The surface that this nanobody covered on its target, a bacterial bAvd-like domain-containing protein, was built from helices and the loops beside them. One helix presented a glutamate among several leucines, another offered a valine and a tyrosine, and the N-terminal loop contributed a phenylalanine. All structures and binding effects described here were computed, and none was measured experimentally.

Target sequence: MNNDFTQNLPIVQRIYGFYKTFHSYLGKFPKSEKYTLGQTIESNTLKMLEEILLVGNSSIDPSLKKDKLILASSKLDLIKLLIRLSYDIKAIDQKGYIALEEMLQEIGKMLGGWIRSIKV

Starting binder: QVQLVESGGGLVQAGGSLRLSCAASESLSNILLMGWFRQAPGPEREFVATITMLFGSTYYRNSVKGRFTISRDNAKNTVYLQMNNMKPEDTAVYYCAALARVDSDSFDLYTYWGQGTQVTVSS

Residues are numbered sequentially along each chain, without an antibody numbering scheme. Each step made one mutation in the template, meaning the best design up to that point.

## Step 1: Thr52 to His

Thr52 to His, in CDR2, gave a predicted binder far poorer than the template. The threonine had hydrogen-bonded to target Glu50 and rested against both Glu50 and Leu54 of the target. With histidine, no reliable binding arrangement emerged, which suggested that an imidazole ring was a poor fit for this small, partly polar site.

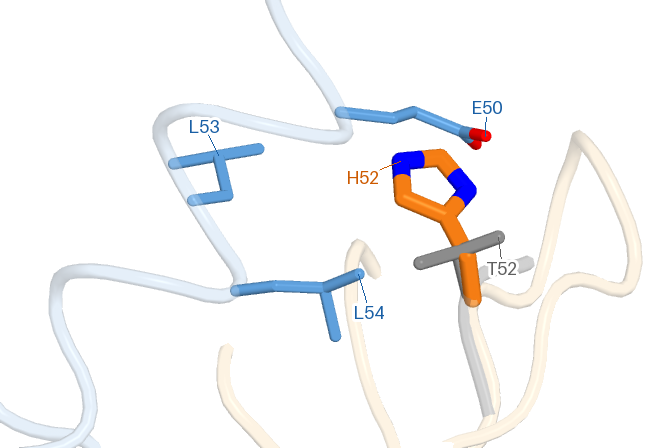
Thr52 to His near target Glu50, Leu53 and Leu54, with the variant overlaid on the template's pose, the old side chain in gray, the new in orange and target residues in blue. Throughout, dashed lines are the polar contacts of just the one model drawn; the text counts only contacts that most of the models share.

## Step 2: Arg101 to Thr

With Arg101 to Thr, in CDR3, the binder ranked alongside the template in predicted binding. The arginine had only grazed target Tyr16, and threonine made no lasting contact, so little seemed to depend on the long, charged side chain. Elsewhere, binder Ser57 gained a hydrogen bond to target Glu50 as the backbone of binder Leu54 lost one, and binder Leu33 left target Leu54. The template was retained.

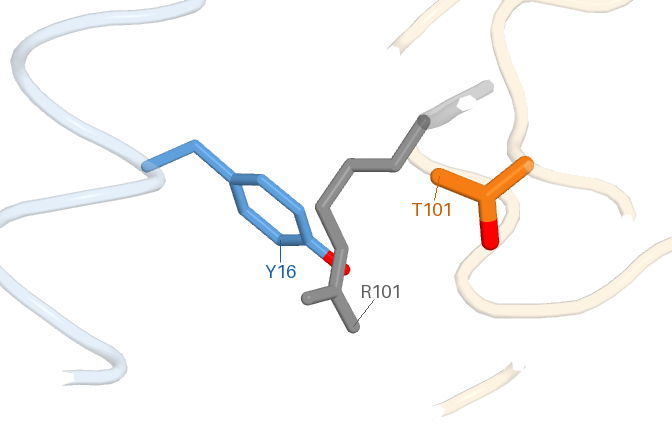
Arg101 to Thr beside target Tyr16, with the template overlaid on the new pose.

## Step 3: Thr111 to Phe

When Thr111 to Phe was applied in CDR3, binding was predicted to weaken greatly. The threonine had lain against Asp4 and Phe5 in the target's N-terminal loop, whereas the variant could not be placed with confidence. Binder Phe37, Ala97 and Leu99 already surrounded target Phe5, perhaps leaving no room for another ring.

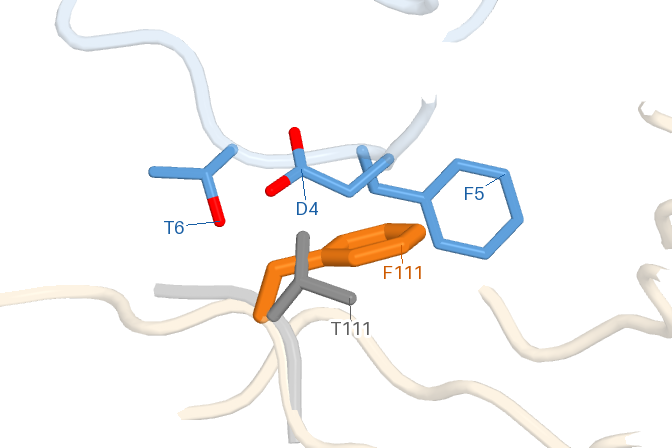
Thr111 to Phe near target Asp4, Phe5 and Thr6, with the variant overlaid on the template's pose.

## Step 4: Thr52 to Ser

Thr52 to Ser produced what was expected to be a much poorer binder than the template. Serine kept a hydroxyl that could in principle reach target Glu50, yet no dependable pose was found. It lacked threonine's methyl group, which may have supplied packing against target Leu54 and helped orient the hydroxyl. Together with the histidine result, this pointed to a site sensitive to shape as well as hydrogen bonding.

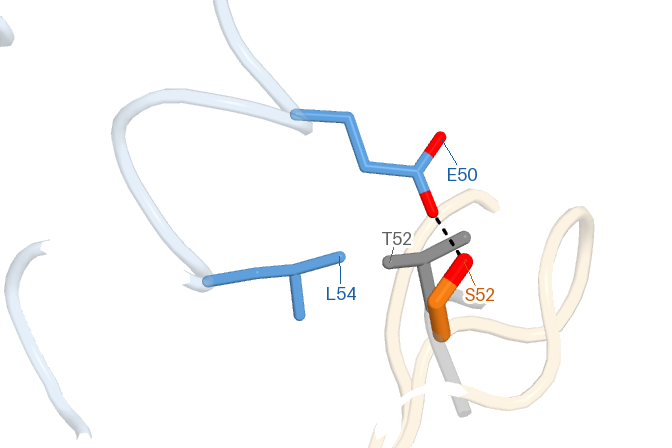
Thr52 to Ser beside target Glu50 and Leu54.

## Step 5: Phe55 to Tyr

With Phe55 to Tyr, in CDR2, the modelled binding was level with the template's. Tyrosine preserved the packing against target Leu46, Lys47 and Glu50, along with the backbone hydrogen bond to Glu50. It also reached target Ser43, while binder Thr111 lost touch with target Asp4. The extra hydroxyl appeared tolerable but brought no net benefit, and it was not adopted.

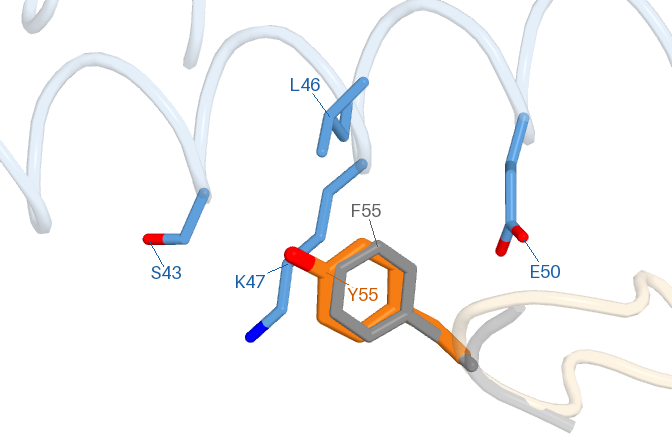
Phe55 to Tyr among target Ser43, Leu46, Lys47 and Glu50.

## Step 6: Leu33 to Lys

When Leu33 to Lys was introduced in CDR1, the computed hold on the target weakened sharply. The leucine had nestled against target Leu53 and Leu54, and the lysine variant settled into no convincing pose. A plausible cause was the cost of drawing a charged amino group out of water onto a hydrophobic patch.

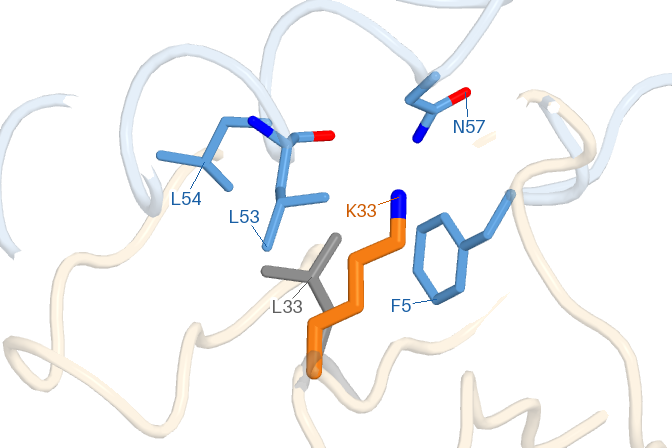
Leu33 to Lys near target Phe5, Leu53, Leu54 and Asn57, with the variant overlaid on the template's pose.

## Step 7: Leu33 to Thr

Leu33 to Thr made a poorer binder than the template in the prediction. Again the position of the binder was too uncertain for new contacts to be assigned. Because threonine is uncharged, avoiding a charge was evidently not enough: the two target leucines seemed to need a longer, nonpolar partner.

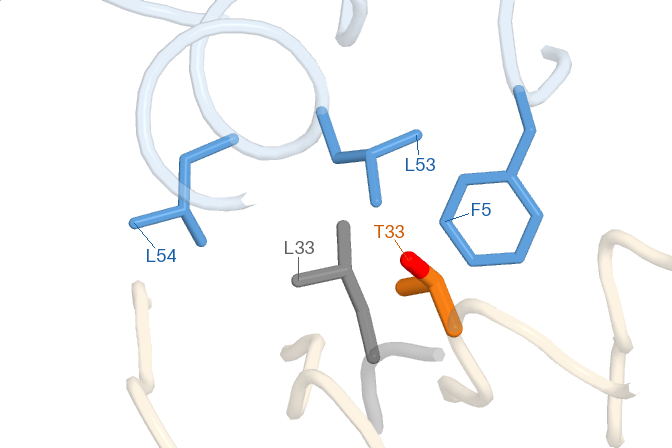
Leu33 to Thr beside target Phe5, Leu53 and Leu54.

## Step 8: Arg101 to Leu

With Arg101 to Leu, the design ranked far above the template as a predicted binder. Where arginine had merely brushed target Tyr16, leucine packed against it, although binder Thr111 gave up its contact with target Asp4. Threonine had already removed the positive charge without benefit, so the gain probably came from a hydrophobic side chain long enough to meet the aromatic ring. This variant became the template.

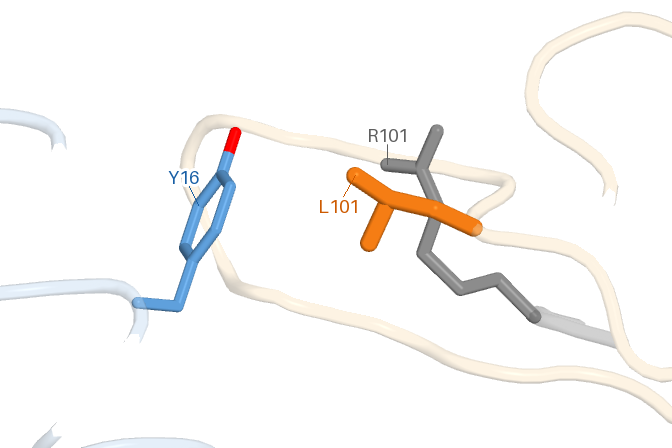
Arg101 to Leu beside target Tyr16.

## Step 9: Asp108 to Thr

When Asp108 to Thr was applied in CDR3, binding was predicted to strengthen. Neither side chain kept a steady contact with the target, and the change at the interface lay in CDR2, where binder Tyr59 exchanged target Leu64 for Lys68. Removing a negative charge may have altered the loop's shape or electrostatics, but the contacts did not explain the gain. The mutation was carried forward with Leu101 in the new template.

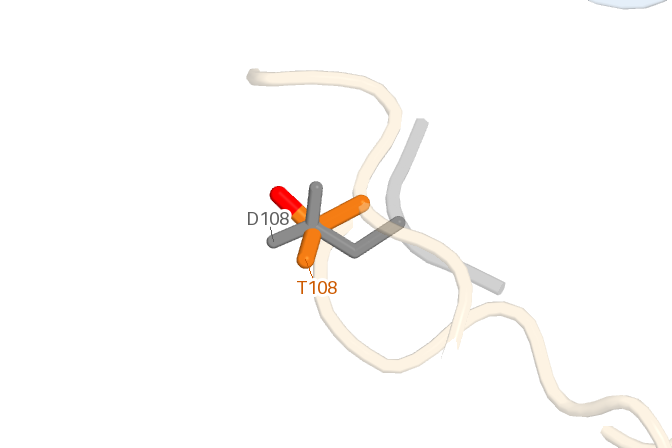
Asp108 to Thr, with no target residue near enough to be drawn.

## Step 10: Ser104 to Val

Ser104 to Val, in CDR3, yielded a far poorer modelled binder than the template. The serine had touched target Tyr16 and formed a backbone hydrogen bond to target Lys20. Valine kept the first contact but lost the second, and the binder shifted on the target. Binder Phe107 and Leu109 picked up target Leu9, while binder Leu33 parted from target Phe5, Leu54 and Asn57. Valine's branching close to the backbone may have disfavored the loop's previous conformation.

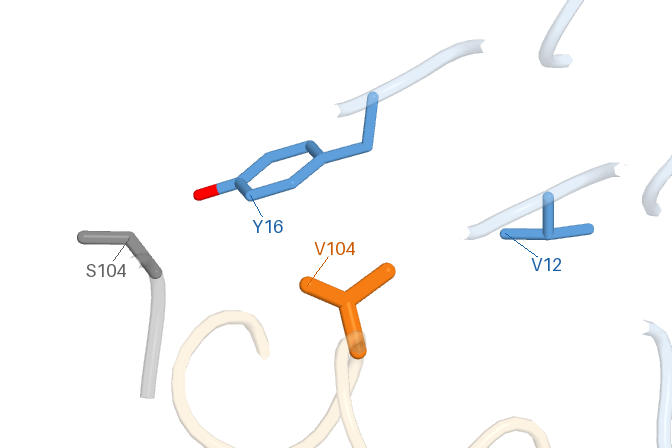
Ser104 to Val near target Val12 and Tyr16, with the template overlaid on the new pose.

## Step 11: Phe107 to Pro

With Phe107 to Pro, in CDR3, the binder fell below the template in expected affinity. The phenyl ring had spanned target Val12, Gln13 and Tyr16. Proline made a backbone hydrogen bond to Gln13 but packed only against Tyr16. Among other rearrangements, binder Leu109 reached target Val12 and binder Ser104 lost target Tyr16. The new contacts apparently could not replace the broad aromatic surface.

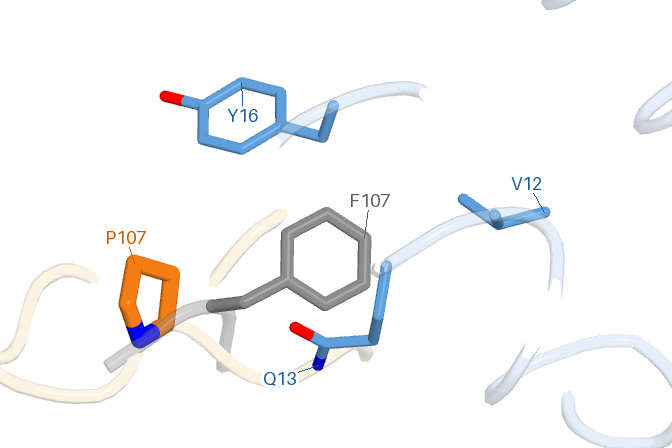
Phe107 to Pro beside target Val12, Gln13 and Tyr16.

## Step 12: Phe55 to Gly

When Phe55 to Gly was introduced, the predicted interaction weakened. The backbone hydrogen bond to target Glu50 survived, but the packing against target Leu46, Lys47 and Glu50 disappeared with the ring. New hydrogen bonds from binder Ser57 to target Glu51, and from binder Tyr59 to the backbone of target Ser59, did not make up the difference. Since tyrosine had been tolerated, the ring seemed to be the useful feature.

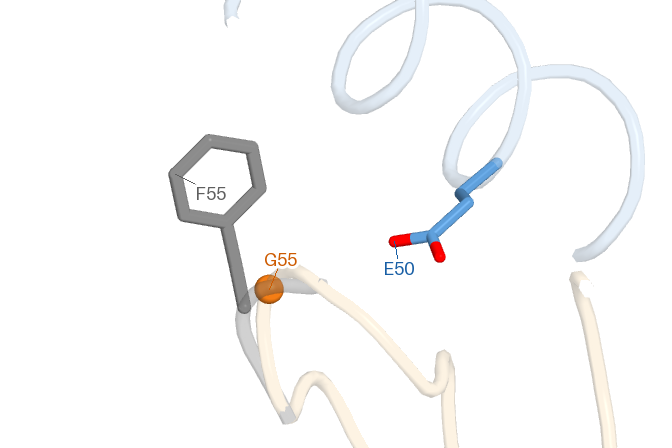
Phe55 to Gly beside target Glu50, with the template overlaid on the new pose.

## Step 13: Thr58 to Trp

Thr58 to Trp, in CDR2, left the binder on par with the template in computed affinity. Both residues made only glancing contact with target Leu54. The much larger indole probably lay outside the interface, where its bulk neither helped nor interfered, and the template stayed as it was.

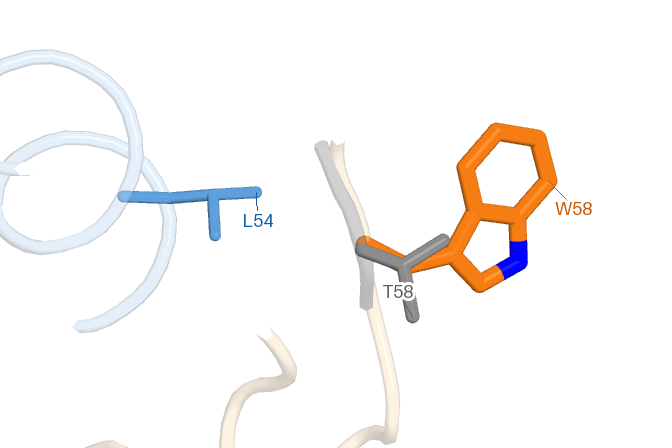
Thr58 to Trp near target Leu54.

## Step 14: Tyr110 to Asp

With Tyr110 to Asp, in CDR3, the design was predicted to bind about as well as the template. Tyrosine had scarcely reached target Gln7, and aspartate had no persistent partner on the target. Such indifference to both size and charge suggested a peripheral position. The mutation was not kept.

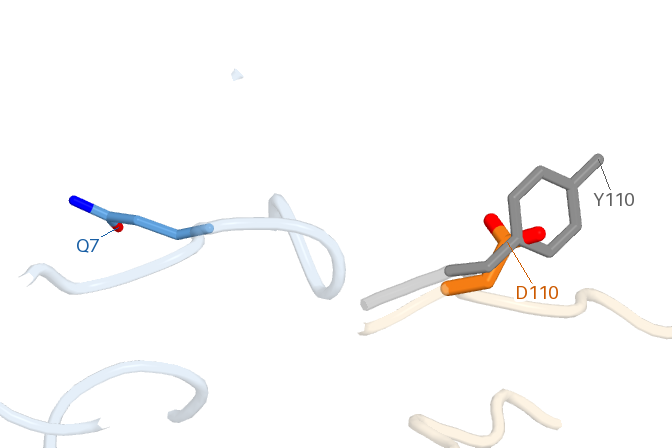
Tyr110 to Asp near target Gln7.

## Step 15: Phe107 to His

When Phe107 to His was applied, binding was expected to weaken greatly. Histidine still lay against target Gln13 and Tyr16 and added a backbone hydrogen bond to Gln13, but it lost target Val12, which binder Leu109 took up. Farther away, binder Leu33 and Tyr59 both lost target Leu54. Proline had also given up Val12, so the site appeared to favor a large nonpolar ring covering all three residues.

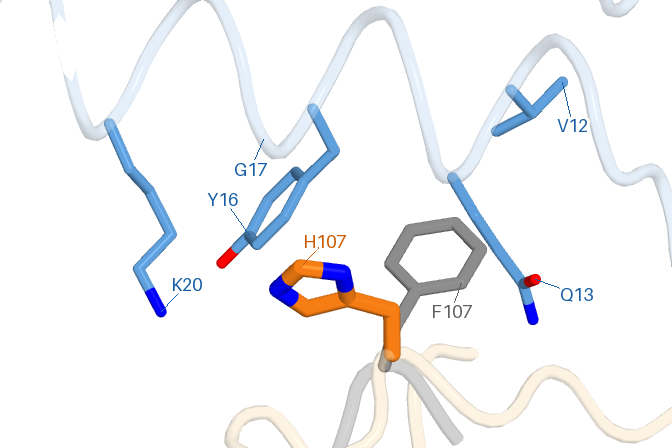
Phe107 to His among target Val12, Gln13, Tyr16, Gly17 and Lys20.

## Step 16: Thr111 to Met

Thr111 to Met gave a much poorer predicted binder than the template. In this template the threonine packed against target Phe5 and hydrogen-bonded to target Gln7. Methionine retained only the packing, and the binder moved, separating its Leu33 from target Phe5 and Asn57 and its Phe37 from target Asn3. As with phenylalanine, a larger side chain without a hydroxyl seemed to unsettle the fit around the target's N-terminal loop.

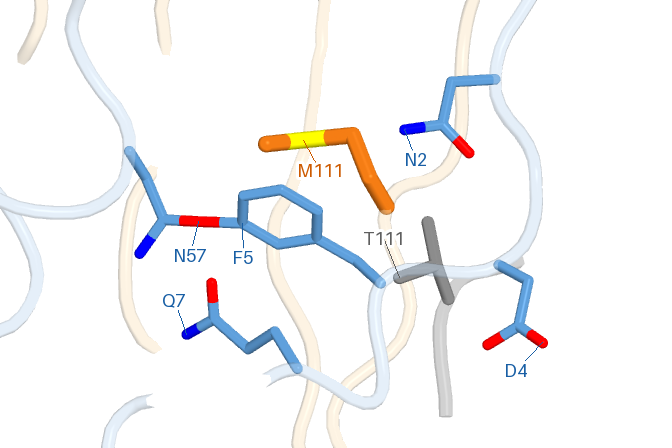
Thr111 to Met among target Asn2, Asp4, Phe5, Gln7 and Asn57.

## Step 17: Leu33 to Ser

With Leu33 to Ser, the binder ranked far below the template in modelled binding. The template's leucine now bridged target Phe5, Leu54 and Asn57, whereas the serine variant had no trustworthy pose. Serine thus joined lysine and threonine in suggesting that a polar residue, short or long, could not stand in for this hydrophobic contact.

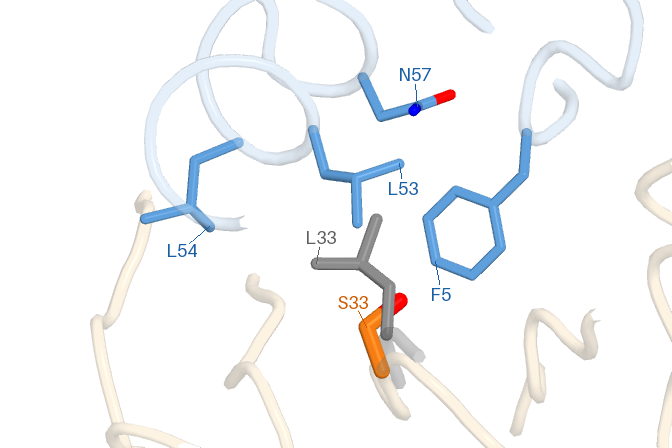
Leu33 to Ser near target Phe5, Leu53, Leu54 and Asn57, with the variant overlaid on the template's pose.

## Step 18: Tyr110 to Ser

When Tyr110 to Ser was introduced, predicted binding remained essentially unchanged. Serine, like tyrosine, only skimmed target Gln7. This agreed with the aspartate result, implying that the ring contributed little to the interface, and the template was retained.

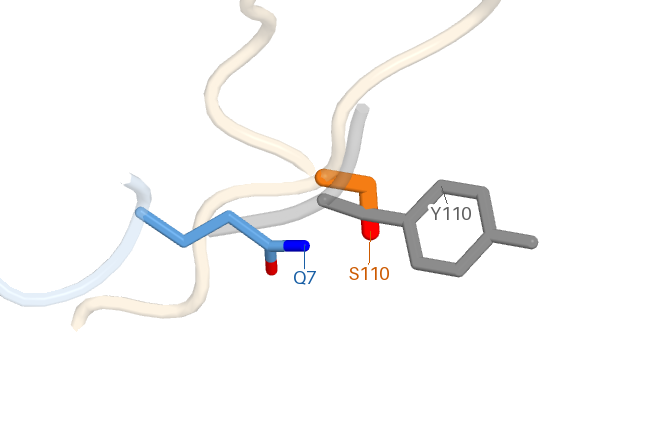
Tyr110 to Ser near target Gln7.

## The resulting design

The best design overall carried Arg101 to Leu and Asp108 to Thr. It was predicted to bind far better than the starting nanobody, with moderate confidence in the modelled interface.

Final binder: QVQLVESGGGLVQAGGSLRLSCAASESLSNILLMGWFRQAPGPEREFVATITMLFGSTYYRNSVKGRFTISRDNAKNTVYLQMNNMKPEDTAVYYCAALALVDSDSFTLYTYWGQGTQVTVSS

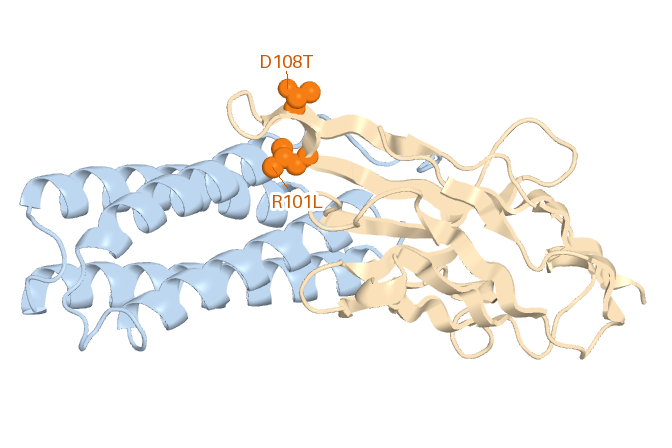
The whole final complex, with the target in pale blue, the binder in pale orange and the mutated side chains, Leu101 and Thr108, as orange spheres.

The predictions favored hydrophobic cover for the target helix bearing Val12 and Tyr16, supplied by leucine at binder position 101 and phenylalanine at 107, with serine retained at 104. Along the target helix bearing Glu50 and Leu54, they favored leucine at binder position 33, an aromatic ring at 55, and threonine at 52 to combine packing with a hydrogen bond. At the target's N-terminal loop, they favored a compact threonine at binder position 111, beside target Phe5 and Gln7. Binder Phe37, Tyr59 and Leu99 were among the other interface residues, but were not varied.

Threonine was preferred to aspartate at binder position 108 for no evident structural reason, while the mutations tried at 58 and 110 made little difference. The changes to avoid, by these predictions, were polar residues at 33, histidine or serine at 52, removal of the ring at 55, valine at 104, proline or histidine at 107, and added bulk at 111.